The starting design was a 67-residue minibinder directed at an HTH marR-type domain-containing protein.

Target sequence: MPPTPRKMTETVTRADLEELSEFRYRLRRFLRRSEECLHAEGITPLQYMLMLHTRAFPDRDWATVGEIAERLQASSPGTVALITRCEAAGLVTRVPGAYDRRHSQVHLTPKGERCLMKVAVFHKSEVQSFGWAFRDKEE

Starting binder sequence: MSKKEQVLEILLEDLEHFEEEYIQTRVKELEAKGLYEAAKEKAENIKALFEILRSILYWAKKEEVKK

Predicted structure:
Amino acid sequence: MPPTPRKMTETVTRADLEELSEFRYRLRRFLRRSEECLHAEGITPLQYMLMLHTRAFPDRDWATVGEIAERLQASSPGTVALITRCEAAGLVTRVPGAYDRRHSQVHLTPKGERCLMKVAVFHKSEVQSFGWAFRDKEE
Amino acid sequence: MSKKEQVLEILLEDLEHFEEEYIQTRVKELEAKGLYEAAKEKAENIKALFEILRSILYWAKKEEVKK
């Protein structure tokens, strides 16, 4: 006589809906703000990522072409094309490697450093906007 | 089994679906115009943007664990 049980694992509370809604809103807001920040600096997300991995490479402030490709998880030709575009934009310079072309070094220019730092400062400031997702506030 | 772990799984699933929709929305028009190289470049940059987002989320989690 009683109806069949509701879906057993899909009970959703208002608090659950609020969490999902807020998370999705903050994701969209971050994407818009990040795109605006990158656009204001005249760089793309890929150019930013290239500069980030280069500048923050362990124990150095530069990286080789091969090291950048590995950090980006990208093909070598694709990485070289991206480096070339960054170089044309005045963001990096290439220094030939001793004894091996694959070991060419990529260094940020002063312009690249400024662009990277401005975007990185913005991204660091956005970290706090996601802290609520990882807190155990519902004790 | 914890509520916290359940919420994290929902958030991660939402992110993967969101990224795919975000890409499709922005490359569909370019592909329809026959601009396949531009569409590929747009998709690659959107993937990079979501990698940045994921790193920010990881950083936020790390900061909360430190507290």

All structures and binding outcomes here were computed; nothing was measured.

Two binder helices lay against a largely helical surface. The first ran along the target's Phe23, Leu27 and Leu31. The second stretched from the target's Thr44 and Pro45, past Phe30 and His123, to Phe130 and Phe134. Each mutant was made from, and compared with, the best design so far, called the reference.

With isoleucine 10 changed to methionine, leucine 15 to isoleucine, glutamate 51 to aspartate and isoleucine 52 to valine, the binder was predicted to bind about as strongly as the starting design. Val52 kept isoleucine's contacts with the target's Tyr48, Met49 and His123, suggesting that a smaller hydrophobic side chain sufficed. Ile15 settled against target Phe23 and Leu27, while the shorter Asp51 only grazed Met49. The reference was unchanged.

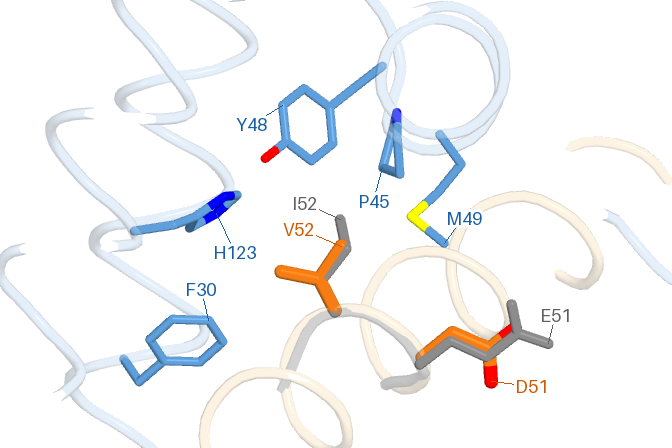
Isoleucine 52 to valine and glutamate 51 to aspartate near target Tyr48, Met49 and His123, with old side chains gray, new ones orange and target residues blue. In every panel, a dashed line is a polar contact in that particular model; a bond that most other predictions lack is treated as absent in the text.

The mutant combining lysine 4 to arginine, leucine 11 to isoleucine, alanine 48 to valine and phenylalanine 50 to glutamine had a far lower estimated affinity than the reference. Arg4 gained a salt bridge to target Glu19, but polar Gln50 largely let go of target Leu31, and the binder's Asn45 lost its hydrogen bonds to Thr44 and the Leu46 backbone. Those losses probably outweighed the gain.

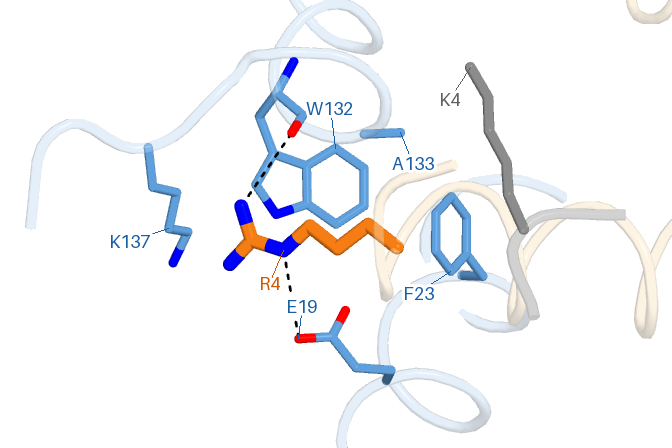
Lysine 4 to arginine near target Glu19, Phe23 and Trp132, with the old binder laid onto the new pose.

Changing glutamate 44 to aspartate, isoleucine 52 to asparagine and leucine 57 to glutamine made for a much worse binder in the model. Asn52 lost target Met49, and Gln57 left Phe23 and Phe130 for Phe134. Both put amides against greasy surfaces, where shedding water is costly and may go unrepaid.

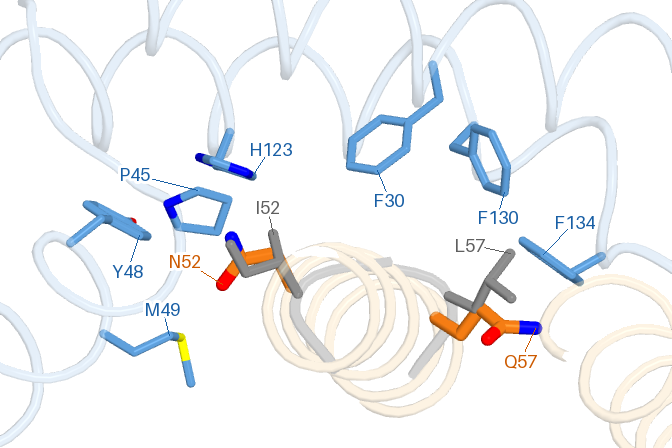
Isoleucine 52 to asparagine and leucine 57 to glutamine, with target Tyr48, Met49, His123, Phe130 and Phe134.

Given lysine 3 to tyrosine, isoleucine 52 to asparagine and leucine 53 to tryptophan, the binder was expected to bind far less strongly. Tyr3 traded a salt bridge to target Asp16 for a hydrogen bond to Glu19, and Asn52 lost His123. Trp53 reached target Leu31 and Ser34, while the binder's Tyr22 and Leu49 came off Leu31, as though the large ring had crowded them out.

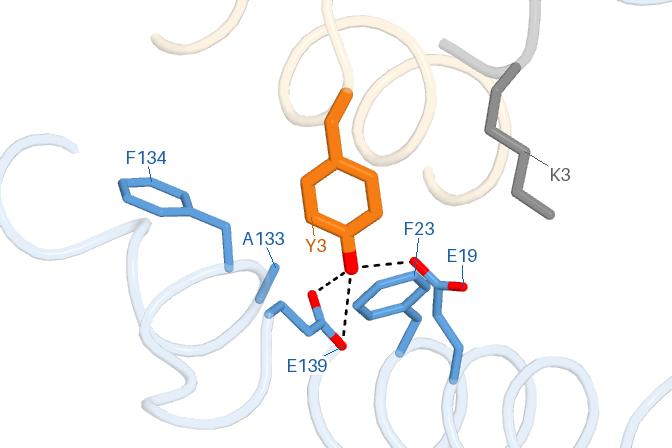
Lysine 3 to tyrosine near target Glu19 and Phe23, with the old binder overlaid on the new pose.

For aspartate 14 to glutamine, leucine 15 to isoleucine, histidine 17 to glutamine and lysine 61 to phenylalanine, affinity was estimated to be higher than the reference's. Gln14 and Ile15 both met target Phe23, which their predecessors had not. Phe61 replaced a charged side chain with an aromatic one against target Phe134, which the binder's Lys4, Val7 and Leu11 also engaged. Better coverage of these rings was a plausible cause, though Ile15 had already appeared without a net gain. This mutant became the reference.

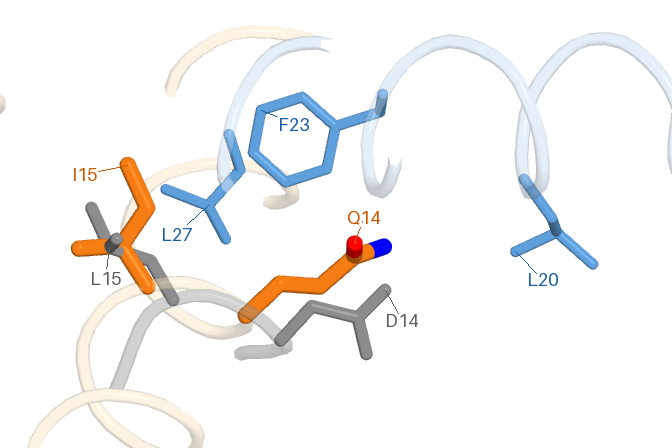
Aspartate 14 to glutamine and leucine 15 to isoleucine beside target Leu20, Phe23 and Leu27.

Against the target, glutamine 6 to arginine, phenylalanine 18 to valine and isoleucine 56 to valine gave a better predicted binder. Val56 kept its predecessor's partners, and Arg6 had none. Val18 rested on target Arg24 and Leu27, where phenylalanine had covered Leu27, Arg28 and Leu31. Removing the ring may have let neighboring polar groups approach: the binder's Gln14 and Gln17 now hydrogen-bonded to Arg24, and Glu21 paired with Arg28. All three substitutions were carried forward.

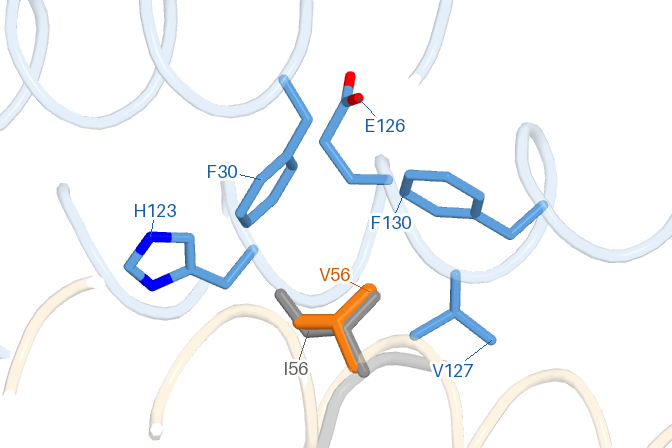
Isoleucine 56 to valine among target Phe30, His123, Glu126, Val127 and Phe130.

With tyrosine 58 changed to arginine, tryptophan 59 to methionine and lysine 62 to glutamate, the binder was predicted to bind about as strongly as before. Positions 58 and 62 had no lasting contact with the target. Met59 gave up target Lys124 but held Val127, so the full tryptophan ring seemed dispensable. The reference stayed.

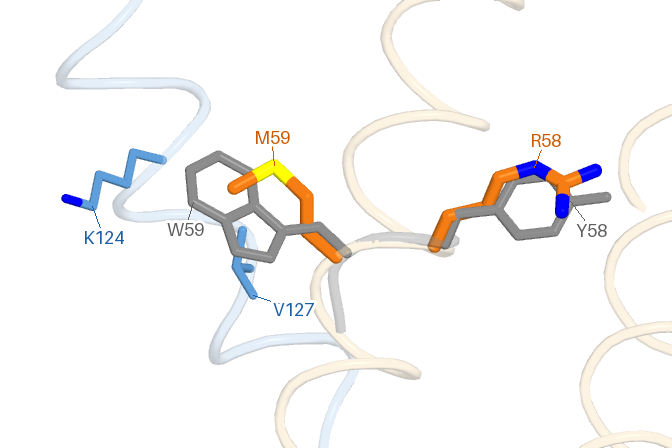
Tryptophan 59 to methionine and tyrosine 58 to arginine, with target Lys124 and Val127.

The mutant carrying glutamine 14 to phenylalanine, leucine 49 to phenylalanine and alanine 60 to leucine had a lower estimated affinity than the reference. Each new side chain touched more of the target: Phe14 added Leu27, Phe49 added Ser34 and Leu38, and Leu60 added Phe134. However, the hydrogen bonds from binder position 14 to Arg24 and from Lys4 to the Phe134 backbone disappeared. Extra bulk may have disturbed an already close fit.

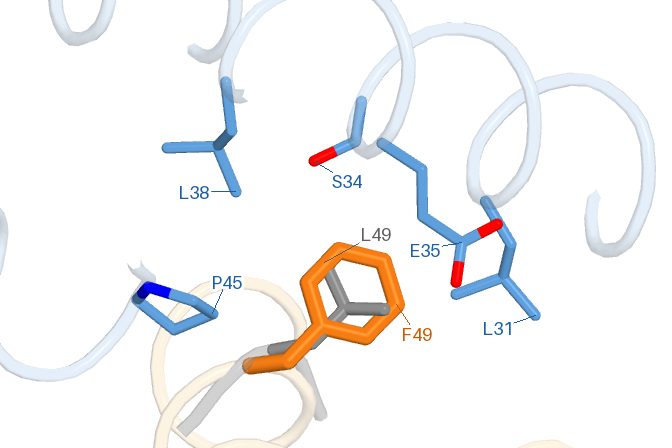
Leucine 49 to phenylalanine against target Leu31, Ser34, Glu35, Leu38 and Pro45.

Changing lysine 4 to serine, isoleucine 52 to aspartate, leucine 57 to valine and alanine 60 to phenylalanine made for a far worse modelled binder. Asp52 hydrogen-bonded to target His123 but abandoned Pro45, Tyr48 and Met49, and a charge in that hydrophobic site was probably costly. Ser4 lost the hydrogen bond to the target's Phe134 backbone, Val57 retained only Phe130, and Phe60 spread onto Gly131 and Phe134.

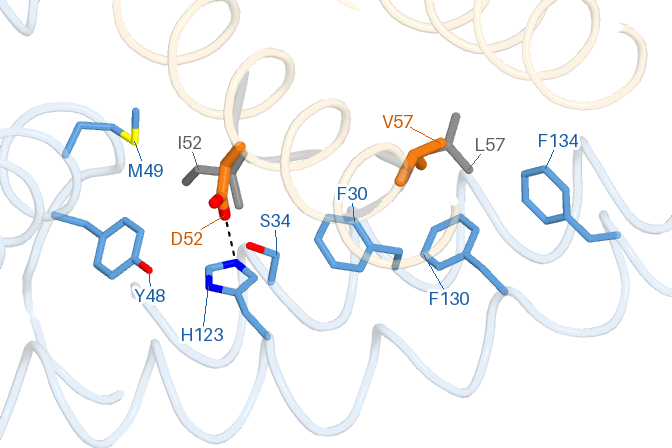
Isoleucine 52 to aspartate and leucine 57 to valine, with target Tyr48, Met49, His123, Phe130 and Phe134.

Given valine 7 to leucine, glutamine 14 to serine, phenylalanine 50 to tyrosine and leucine 53 to tyrosine, the binder was expected to bind much less strongly. Leu7 and Tyr50 kept their partners, but the short Ser14 no longer reached target Arg24 and scarcely met Phe23. Tyr53 lost target Leu31, as did the binder's Tyr22, echoing the apparent crowding with tryptophan at position 53.

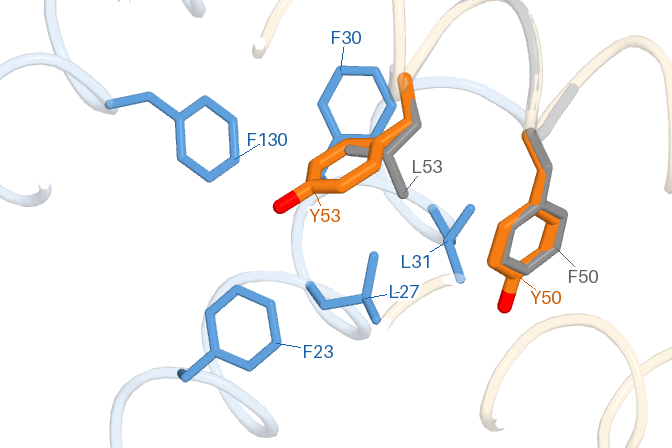
Leucine 53 to tyrosine and phenylalanine 50 to tyrosine near target Leu27, Phe30, Leu31 and Phe130.

For valine 7 to threonine, glutamate 13 to serine, leucine 53 to alanine and leucine 57 to valine, estimated affinity was higher than the reference's. Thr7 stayed on target Phe134, and Ser13 made no steady contact. Ala53 kept only target Phe30, giving up Leu27, Leu31 and Phe130, while Val57 added Phe23 to Phe130 and Phe134. Smaller side chains may have let the second helix seat better, although the contacts alone did not explain the gain. This mutant became the reference.

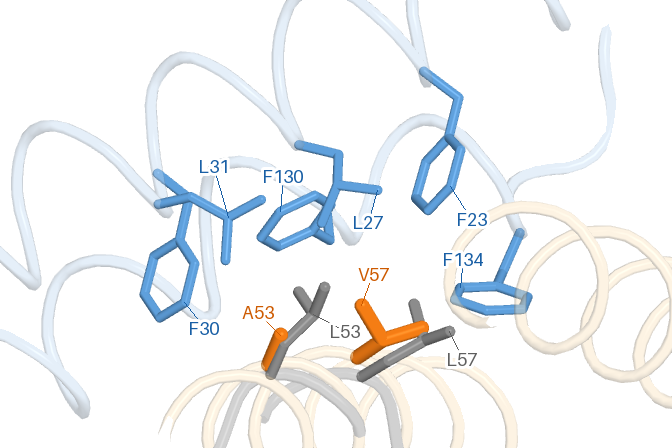
Leucine 53 to alanine and leucine 57 to valine among target Phe23, Phe30, Phe130 and Phe134.

Against the target, leucine 11 to glutamate, isoleucine 15 to methionine and valine 18 to isoleucine gave a far worse predicted binder. The complex could not be modelled reliably, so no new contacts could be read. Leu11 had lain against target Phe23 and Phe134, making a charge there the likeliest culprit, though the other substitutions also altered residues touching target Leu27.

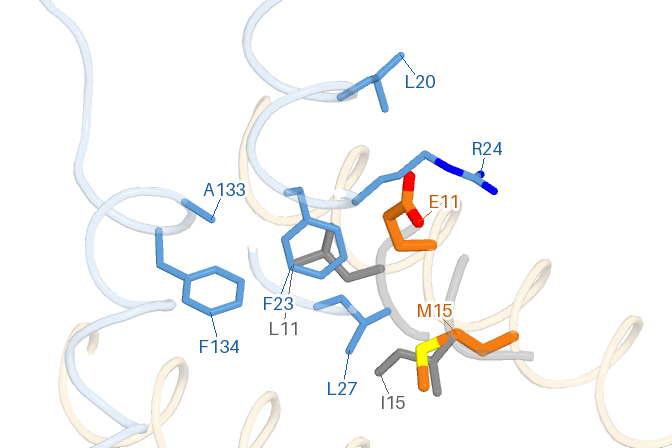
Leucine 11 to glutamate and isoleucine 15 to methionine, with target Phe23, Leu27 and Phe134.

With lysine 47 changed to arginine, serine 55 to threonine and tryptophan 59 to methionine, the binder was predicted to bind roughly as strongly as the reference, which was retained. Positions 47 and 55 stayed clear of the target, and Met59 again held target Val127 while releasing Lys124.

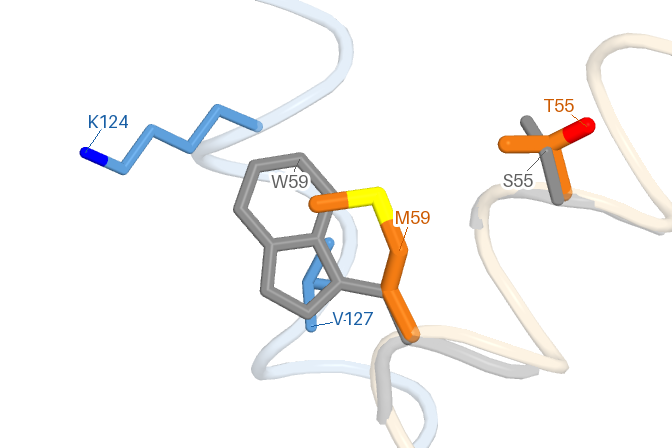
Tryptophan 59 to methionine and serine 55 to threonine, with target Lys124 and Val127.

The mutant with glutamine 17 to glutamate, glutamate 44 to glycine, isoleucine 46 to valine and tryptophan 59 to methionine had an estimated affinity close to the reference's and was not adopted. Glu17 turned a hydrogen bond with target Arg24 into a salt bridge without evident benefit, perhaps because water competes well for exposed charges. Positions 44 and 46 had little or no contact, and Met59 behaved as before.

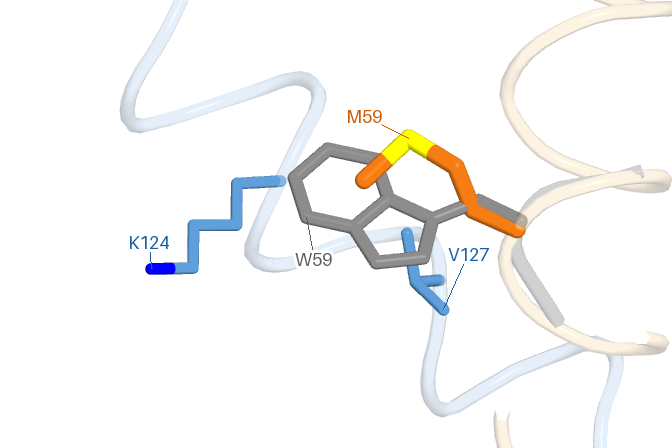
Tryptophan 59 to methionine beside target Lys124 and Val127.

Changing tyrosine 22 to glycine, leucine 49 to phenylalanine and tryptophan 59 to asparagine made for a much worse binder in the model. Gly22 lost target Leu31, and glycine tends to destabilize helices. Phe49 again extended to target Ser34 and Leu38, while Asn59 kept only Val127. The binder's Gln14 and Gln17 both lost their hydrogen bonds to Arg24, suggesting that the first helix had shifted.

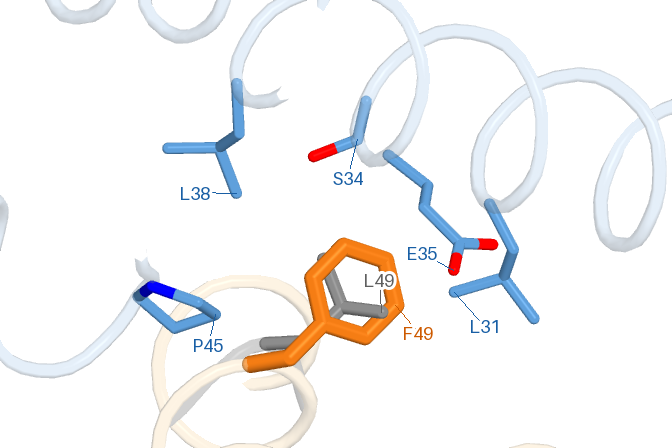
Leucine 49 to phenylalanine among target Leu31, Ser34, Glu35, Leu38 and Pro45.

Given glutamate 21 to alanine, glutamate 41 to lysine and alanine 60 to isoleucine, the binder was expected to bind less strongly. Ala21 forfeited the salt bridge to target Arg28, and Lys41 brought a positive charge near target Arg85. Ile60 added target Gly131 and Phe134, but the binder's Val57 and the Lys4 hydrogen bond came off Phe134. Both repulsion and crowding could have contributed.

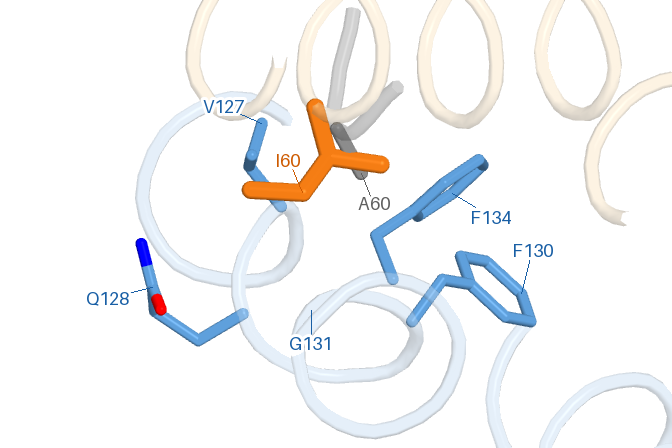
Alanine 60 to isoleucine near target Val127, Phe130, Gly131 and Phe134.

The best design overall was therefore the reference that introduced Thr7, Ser13, Ala53 and Val57, having inherited Arg6, Gln14, Ile15, Gln17, Val18, Val56 and Phe61. It was predicted to bind far better than the start, with a confidently modelled interface.

Final binder sequence: MSKKERTLEILLSQIEQVEEEYIQTRVKELEAKGLYEAAKEKAENIKALFEIARSVVYWAFKEEVKK

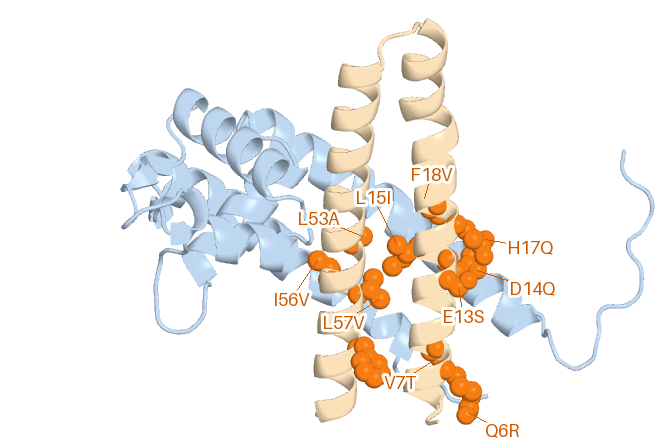
The final complex, with the target pale blue, the binder pale orange and side chains that differ from the start as orange spheres.

For this target, the predictions favored a hydrophobic core of modestly sized side chains. Binder Leu11, Ile15, Val57 and Phe61 covered the target's Phe23 and Phe134 between them, while Tyr22, Leu49 and Phe50 met Leu31. Position 52 suited isoleucine or valine against target Tyr48, Met49 and His123, and position 59 accepted tryptophan or methionine on Val127. Small residues fared well at binder positions 18, 53, 56 and 60, with valine at 18 and 56 and alanine at 53 and 60.

Around that core, the favored designs kept polar partners: binder Gln14 and glutamine or glutamate at 17 for target Arg24, Glu21 for Arg28, Lys4 for the Phe134 backbone, Asn45 for Thr44 and the Leu46 backbone, and Glu64 for Arg135. The predictions argued against polar or charged residues at binder positions 11, 50, 52 and 57, aromatic rings at 49 and 53, enlargement at 60, and glycine at 22. Because substitutions always came in groups, these preferences are inferences from combinations, and none was isolated.